Notes on a helical minibinder against a Pleosporales protein

The target was a Pleosporales protein annotated as "Tat pathway signal sequence", and the chain used here may be a single domain of it.

Target sequence: MFFLAGRSSPKRCPETWFPSIGEHAPIDAVRFHGNLEYASPFKGPPSQEVDEAWDRIAPLGVISISEEAYGGLNASKHAVKVPPEAGTGYMAVFEGIHLVHCVRSLWETTYPTYYTAQHTMSIQNPAEWHAHLDHCADILRQKLMCDADAHLITYNWIKNHYAPKPNFNVQHQCRNYERLLDITAKQKIDGGKFENGWILRPLDRPVVEFDQPPFESDADG

Starting binder, 67 residues: MSFEEMFAEYLRELKRLAKEHGKNAREVERVFEDFGLMGLQRSENEEEAKEFLDRLFRMLLDYILEK

Co-folded model of the target and the binder:
């Protein structure tokens, strides 16, 4: 009875392809801290403390997911499996964590006098630099348009201000991001030669190959 | 030396030198990881991956040493 009674997803973008996520990372009411003058560990000027804060929420995040979870994704055929010596299952990353990494990457470009290694890359490898950041901006654009957030920013009269000021402290229904980080930590591919989540082509067995990551989930290679 | 061993050794050395020369080691590590992963994903074989990693290492080394 309780399994079948299942809670519906929020009305935006239902998550039917990963049905257990609602139990592990529930949705709660959250009011954004949106005033321009609010301090945040994620705002500049950059510092070691700001860098550490971003490190905590934007890990590489490569995990192993079960056959059952993979089967529910409507993902491409022949996804990469974790090698037998590192475990069982399929190589994956939470899209939401990757999107936060993209935000971080774009934000850092606005502080080239602090992120000087990245600035050097922008000069010495501009094509690869822009390819990475263009991808970051474009995948964020796609996700934001997909979500089509219809919450509204309203305005307030503020003392000693002639014009209305926007109130960015909007209430949202948010999945608990910290639980995604917890799942990532528990299911990450084991350390040793895989500590950065890098899985290399096996030399001792054939794999099914594509020319590029396939757009269609039923492509055969 | 395998690609994994080469990656780990280069990263360790870049972090050490960044600290020694007053550069942000966390940033250097992230740049090496991000662009190293891009190079690995674009490489057709281990030799190409190693060549890319070596170019990236030398570029970051020059940055650290202010060449």
């Amino acid at each position: 009875m309780f399994f079948l009674a299942g809670r519906s997803s929020p009305k935006r973008c239902p998550e039917t392809w990963f049905p257990s996520i609602g139990e592990h990372a529930p949705i709660d009411a959250v009011r954004f801290h949106g005033n321009l003058e609010y301090a945040s560990p994620f705002k500049g000027p950059p510092s070691q403390e700001v860098d550490e804060a971003w490190d905590r929420i934007a890990p590489l995040g490569v995990i192993s997911i079960s056959e059952e979870a993979y089967g529910g994704l409507n993902a491409s055929k022949h996804a990469v499996k974790v090698p037998p010596e590192a475990g069982t299952g399929y190589m994956a990353v939470f899209e939401g964590i990757h999107l936060v990494h993209c935000v971080r990457s774009l934000w850092e470009t606005t502080y080239p006098t602090y992120y000087t290694a990245q600035h050097t890359m922008s000069i010495q490898n501009p094509a690869e630099w822009h390819a990475h950041l263009d991808h970051c901006a474009d995948i964020l654009r796609q996700k934001l348009m997909c979500d089509a957030d219809a919450h509204l920013i309203t305005y307030n009269w503020i003392k000693n201000h002639y014009a209305p000021k926007p109130n960015f402290n909007v209430q949202h229904q948010c999945r608990n991001y910290e639980r995604l980080l917890d799942i990532t930590a528990k299911q990450k591919i084991d350390g040793g030669k895989f500590e950065n989540g890098w899985i290399l082509r096996p030399l001792d067995r054939p794999v099914v190959e594509f020319d590029q990551p396939p757009f269609e989930s039923d492509a055969d290679g | 030396m395998s690609f994994e061993e080469m990656f780990a050794e280069y990263l360790r050395e870049l972090k050490r030198l960044a600290k020694e020369h007053g550069k942000n080691a966390r940033e250097v590590e992230r740049v090496f990881e991000d662009f190293g992963l891009m190079g690995l994903q674009r490489s057709e074989n281990e030799e190409e991956a190693k060549e890319f990693l070596d170019r990236l290492f030398r570029m970051l080394l020059d940055y650290i040493l202010e060449k």

The site on the target took in helical residues such as Asp55, Arg104, Glu108, Thr116 to Gln118, Met121, Glu128 and His132, along with loop residues including Tyr114, Tyr115, Gly197, Trp198 and Leu200. All structures and binding outcomes below were computed, and none was measured. Each variant was built on and compared with the template, meaning the best design up to that point.

Variant 1. Phe3Lys, in the binder's first helix, left predicted affinity about the same. Phe3 had only grazed the target's Leu200, and the lysine sat near the target's Arg201, a like charge. Elsewhere, binder Asp34 gained a hydrogen bond to target His101 while some packing was lost, so gains and losses may have cancelled. The template was kept.

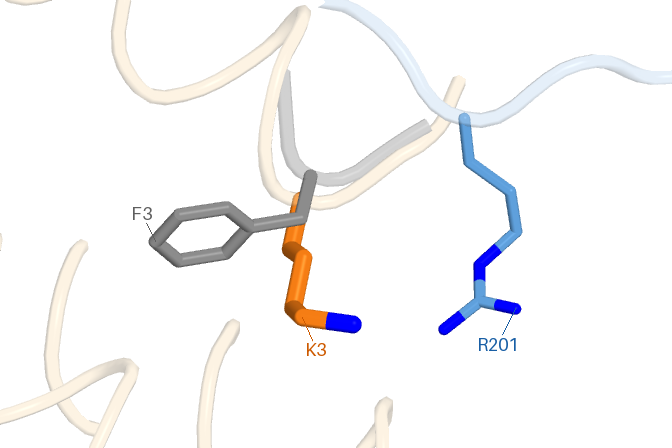
Phe3Lys near target Arg201, with the old binder laid onto the new pose; close-ups show the old side chain in gray, the new one in orange and target residues in blue. In every panel, a dashed line is a polar contact in that particular model; the text goes by what most predictions agree on, which may be fewer bonds.

Variant 2. Glu27Leu, in the second helix, was predicted to weaken binding. Glu27 had packed against the target's Tyr115, Ala117 and Gln118 and hydrogen-bonded to the backbone of Thr116, Ala117 and Gln118. That stretch starts a helix, where free backbone NH groups typically welcome a carboxylate. Leucine cannot accept such bonds, a plausible cause, though the variant could not be placed reliably on the target. The swap was dropped.

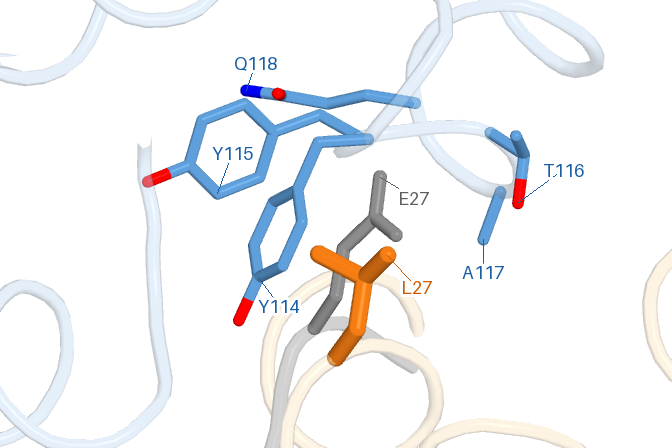
Glu27Leu beside target residues Tyr114 to Gln118.

Variant 3. Gly36Trp and Met38Asn, made together in the second helix, were expected neither to help nor to hurt. Position 36 had no lasting contact as either residue. Met38 had rested on the target's Glu128 and His132, and asparagine gave that up. Binder Leu40 traded target Leu200 for Ala131 and a backbone hydrogen bond to Glu128, perhaps offsetting the loss. Neither swap was kept.

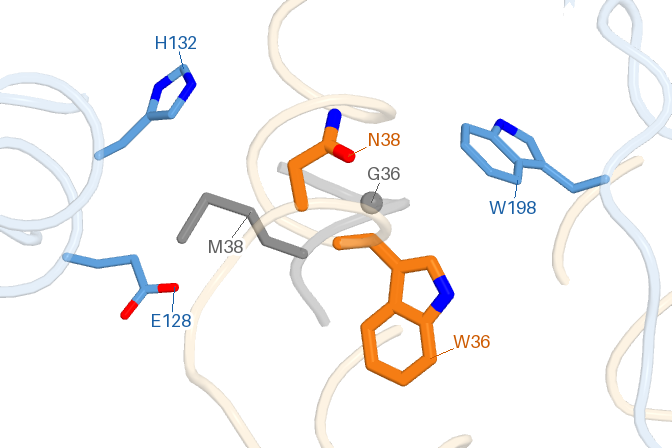
Met38Asn and Gly36Trp, with target Glu128, His132 and Trp198.

Variant 4. With Arg30Tyr, in the second helix, the binder was less likely to bind, by the model. Arg30 had formed a salt bridge with the target's Glu108 and packed against Arg104 despite their shared charge. No dependable pose emerged for the variant. A neutral, rigid ring cannot make that salt bridge, which may explain the decline. Arg30 stayed.

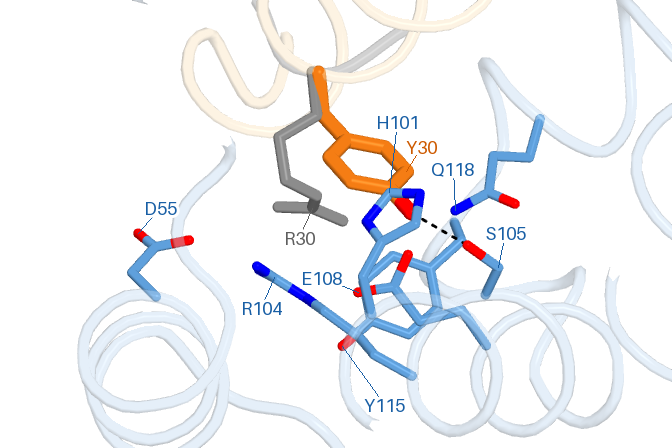
Arg30Tyr among target residues including Asp55, Arg104 and Glu108.

Variant 5. Predicted affinity held roughly steady with Leu40Val, also in the second helix. Leucine had packed against the target's Leu200, whereas the shorter valine only brushed Trp198. This hydrophobic contact seemed to contribute little, and the template was unchanged.

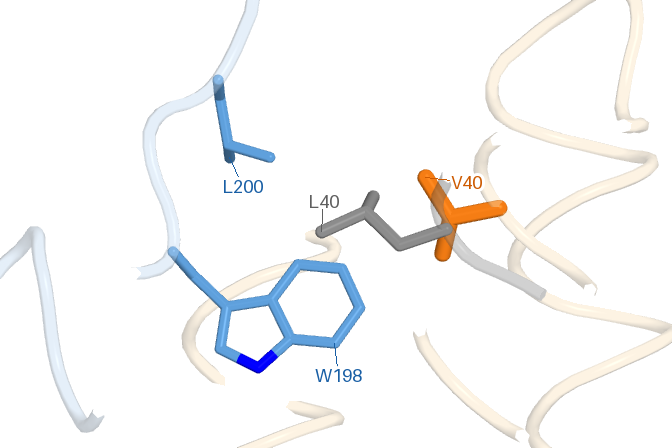
Leu40Val near target Trp198 and Leu200.

Variant 6. Glu33Asp made no appreciable difference to predicted binding. Glu33, on the second helix, had only skimmed the target's Leu60 and Asn196, and the shorter acid made no persistent contact. Binder Glu27 also lost its packing on target Gln118, at no evident cost. The swap was not taken up.

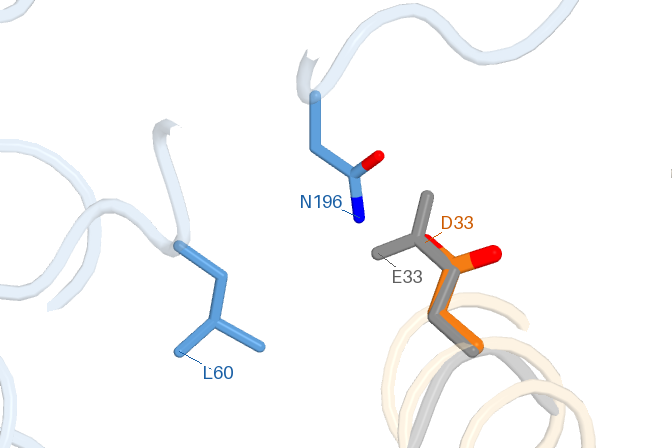
Glu33Asp with target Leu60 and Asn196.

Variant 7. Glu4Asn, in the first helix, was predicted to boost binding. Glutamate had lain against the target's Lys193 and Leu200. Asparagine instead packed on Gly197 and hydrogen-bonded to the backbone of Trp198, while farther off binder Arg42 gained packing on target Glu128. A short amide can pair with exposed loop backbone without burying a charge, which probably accounted for the gain. This variant became the template.

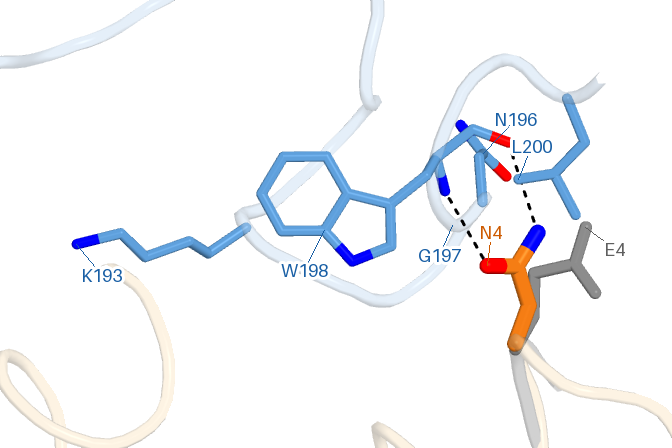
Glu4Asn beside target Lys193, Gly197, Trp198 and Leu200.

Variant 8. Met38Phe left the binder about as likely to bind, by the model. The ring kept methionine's packing on the target's Glu128 but not on His132. Binder Phe52 also took over from Arg42 in packing against Glu128. Along with variant 3, this suggested that position 38 was tolerant. Methionine was retained.

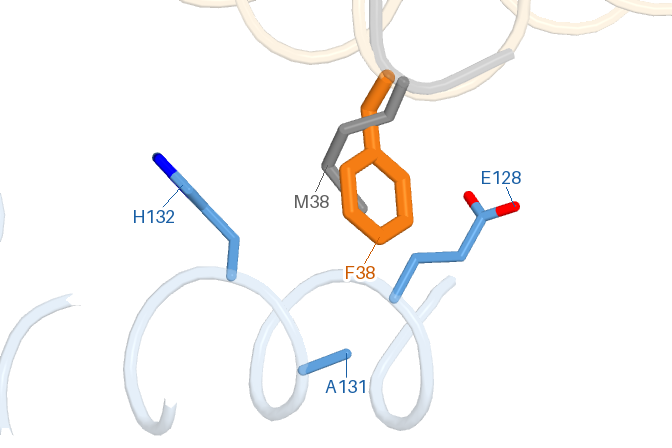
Met38Phe with target Glu128, Ala131 and His132.

Variant 9. Glu27Leu, now on the template carrying Asn4, was predicted to diminish binding. This time the pose could be read: leucine packed on the target's Tyr115, Ala117 and Gln118 as glutamate had, but the backbone hydrogen bonds were gone. Binder Asn24 also lost its hydrogen bond to target Asp51. Packing alone apparently could not replace the carboxylate, and the swap was discarded.

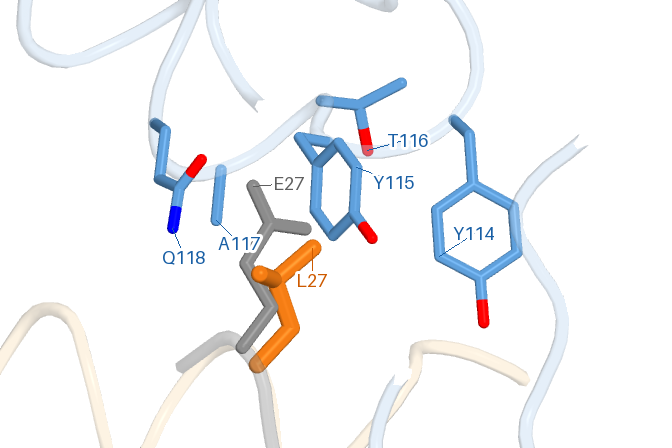
Glu27Leu against target Tyr115, Thr116, Ala117 and Gln118.

Variant 10. Predicted affinity was higher with Glu27Asp. Aspartate kept the packing on the target's Tyr115 and Ala117 and the backbone hydrogen bonds to Thr116 and Ala117, but no longer reached Gln118. Binder Phe35 gained packing on target His132, while binder Asn24 and Arg26 lost their links to target Asp51 and Glu52, respectively. The contacts alone did not explain the gain; possibly the shorter acid capped the target helix with less flexibility to give up. This became the template.

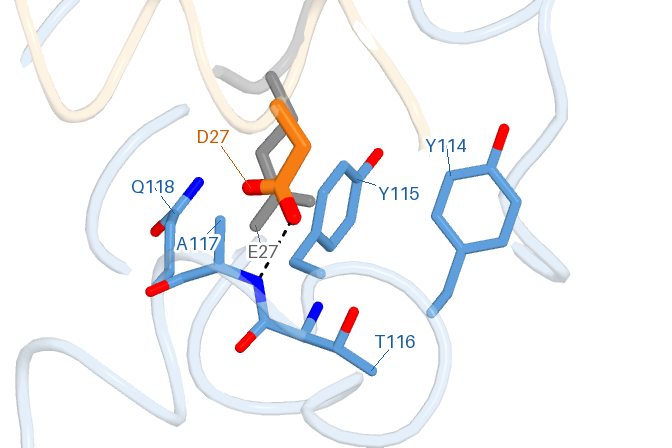
Glu27Asp beside target residues Tyr114 to Gln118.

Variant 11. Asn4Ile with Asp27Met was predicted to weaken binding severely. Isoleucine packed on the target's Lys193 and Leu200, abandoning Gly197 and the hydrogen bond to Trp198. Methionine packed on Tyr114, Tyr115 and Ala117 but lost the bonds to Thr116 and Ala117. Both swaps exchanged backbone hydrogen bonds for hydrophobic contact, a likely cause, though their shares could not be separated. Both were dropped.

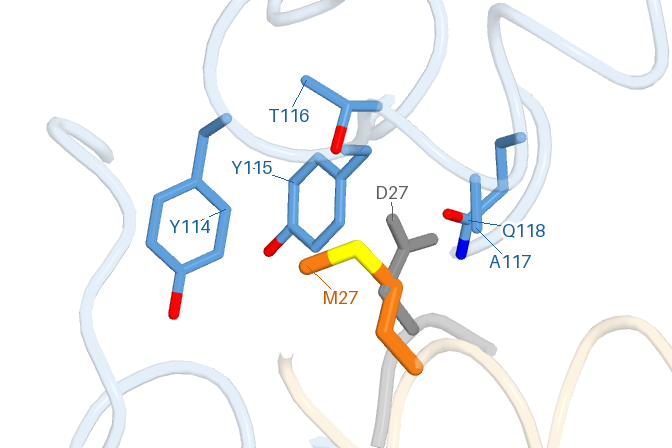
Asp27Met, one of the paired swaps, with target residues Tyr114 to Gln118.

Variant 12. Arg42Asn in the second helix and Phe52Ile in the third were together expected to help. In the template, both old side chains made only glancing contact with the target's Glu128, and neither replacement touched the target consistently. The contacts offered no explanation, and neither swap could be credited alone. Both went into the new template.

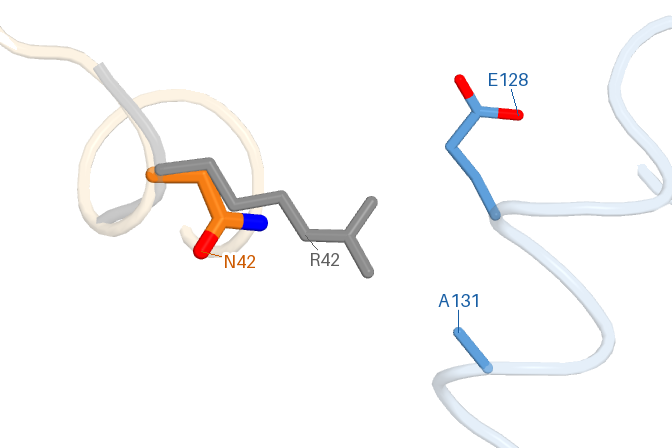
Arg42Asn, one of the paired swaps, near target Glu128 and Ala131.

Variant 13. Predicted affinity was much lower with Asp27Glu and Arg30Val. Glutamate kept aspartate's contacts and regained the backbone hydrogen bond to the target's Gln118. Valine lost the salt bridge to Glu108 and scarcely reached Arg104. Losing arginine probably mattered, in line with variant 4, but glutamate had also fared worse than aspartate earlier, so both may have contributed. The template stood.

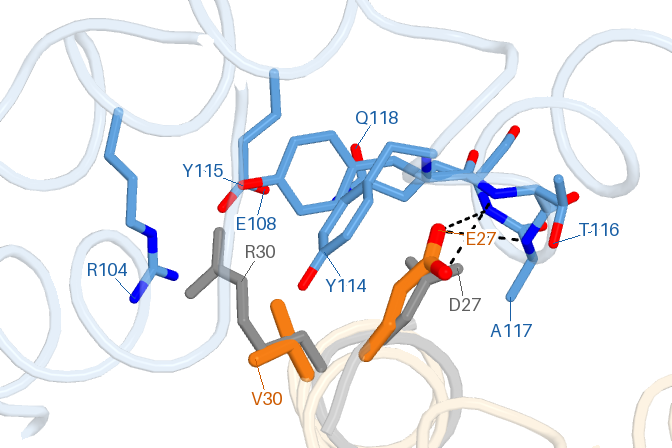
Asp27Glu and Arg30Val, with target Arg104, Glu108 and Tyr114 to Gln118.

Variant 14. Val31Gln, in the second helix, was expected to hurt badly. Glutamine packed against the same target residues as valine: Ala117, Gln118 and Met121. Binder Phe35 exchanged its contact with target His132 for Asn125. These small changes did not account for so large a drop, but a longer, polar side chain may have been costly in this largely nonpolar spot, where it gained no hydrogen bond. Valine was kept.

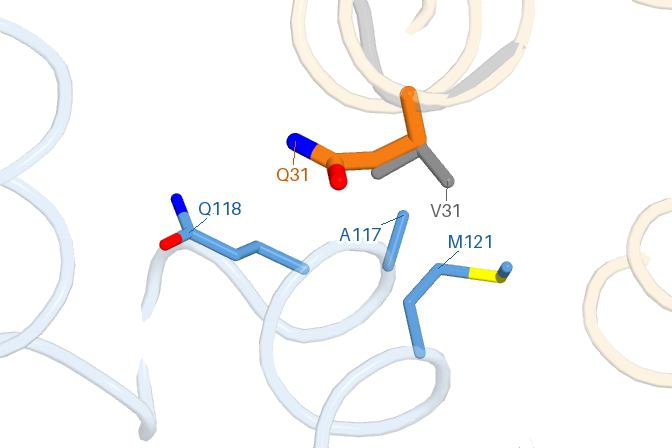
Val31Gln against target Ala117, Gln118 and Met121.

Variant 15. Phe7Val, in the first helix, had essentially no effect on predicted binding. The ring had made only marginal contact with the target's Trp198, and valine made no sustained contact, so there seemed little to lose. The template did not change.

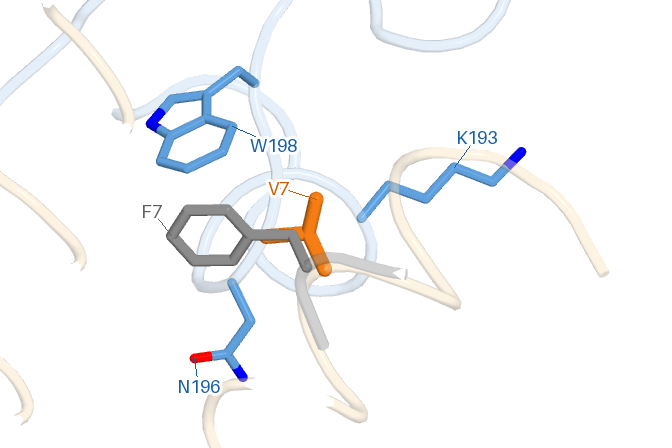
Phe7Val near target Lys193, Asn196 and Trp198.

Variant 16. Asp27Ala made the binder less likely to bind, by the model. Alanine lost the backbone hydrogen bonds to the target's Thr116 and Ala117 and only grazed Tyr115, Ala117 and Gln118. A new hydrogen bond from binder Asn24 to target Tyr114 apparently did not compensate. As with leucine, the missing carboxylate was the likely cause, and Asp27 stayed.

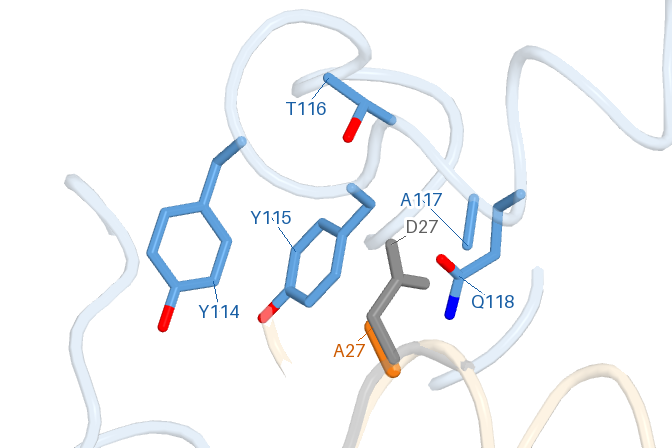
Asp27Ala beside target residues Tyr114 to Gln118.

The best design was variant 12, which carried Glu4Asn, Glu27Asp, Arg42Asn and Phe52Ile. Its predicted affinity was far higher than that of the starting binder, and its interface was modelled with confidence.

Final binder: MSFNEMFAEYLRELKRLAKEHGKNARDVERVFEDFGLMGLQNSENEEEAKEILDRLFRMLLDYILEK

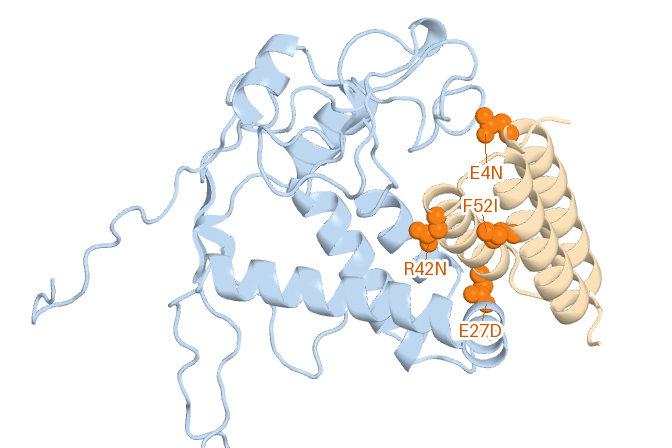
The final complex, with the target in pale blue, the binder in pale orange and side chains that differ from the start as orange spheres.

For this target, the predictions favored a binder anchored by its second helix. They called for an acid at binder position 27, preferably aspartate, to bond with the backbone of target Thr116 and Ala117; arginine at 30 to pair with target Glu108; and a compact nonpolar residue such as valine at 31, against target Ala117 and Met121. In the first helix, they preferred asparagine at 4, bonded to the target's Trp198 backbone. Asn42 and Ile52 were favored as a pair, for unclear reasons.

Binder Phe35, Met59 and Tyr63 packed along the target's Thr116 to His132 stretch, Leu37 lay on target Trp198, and Arg26 paired with target Asp55, but none was varied. Binder positions 3, 7, 33, 36, 38 and 40 tolerated the swaps tried. The predictions argued against nonpolar residues at 27, giving up the arginine at 30, and a longer polar side chain at 31.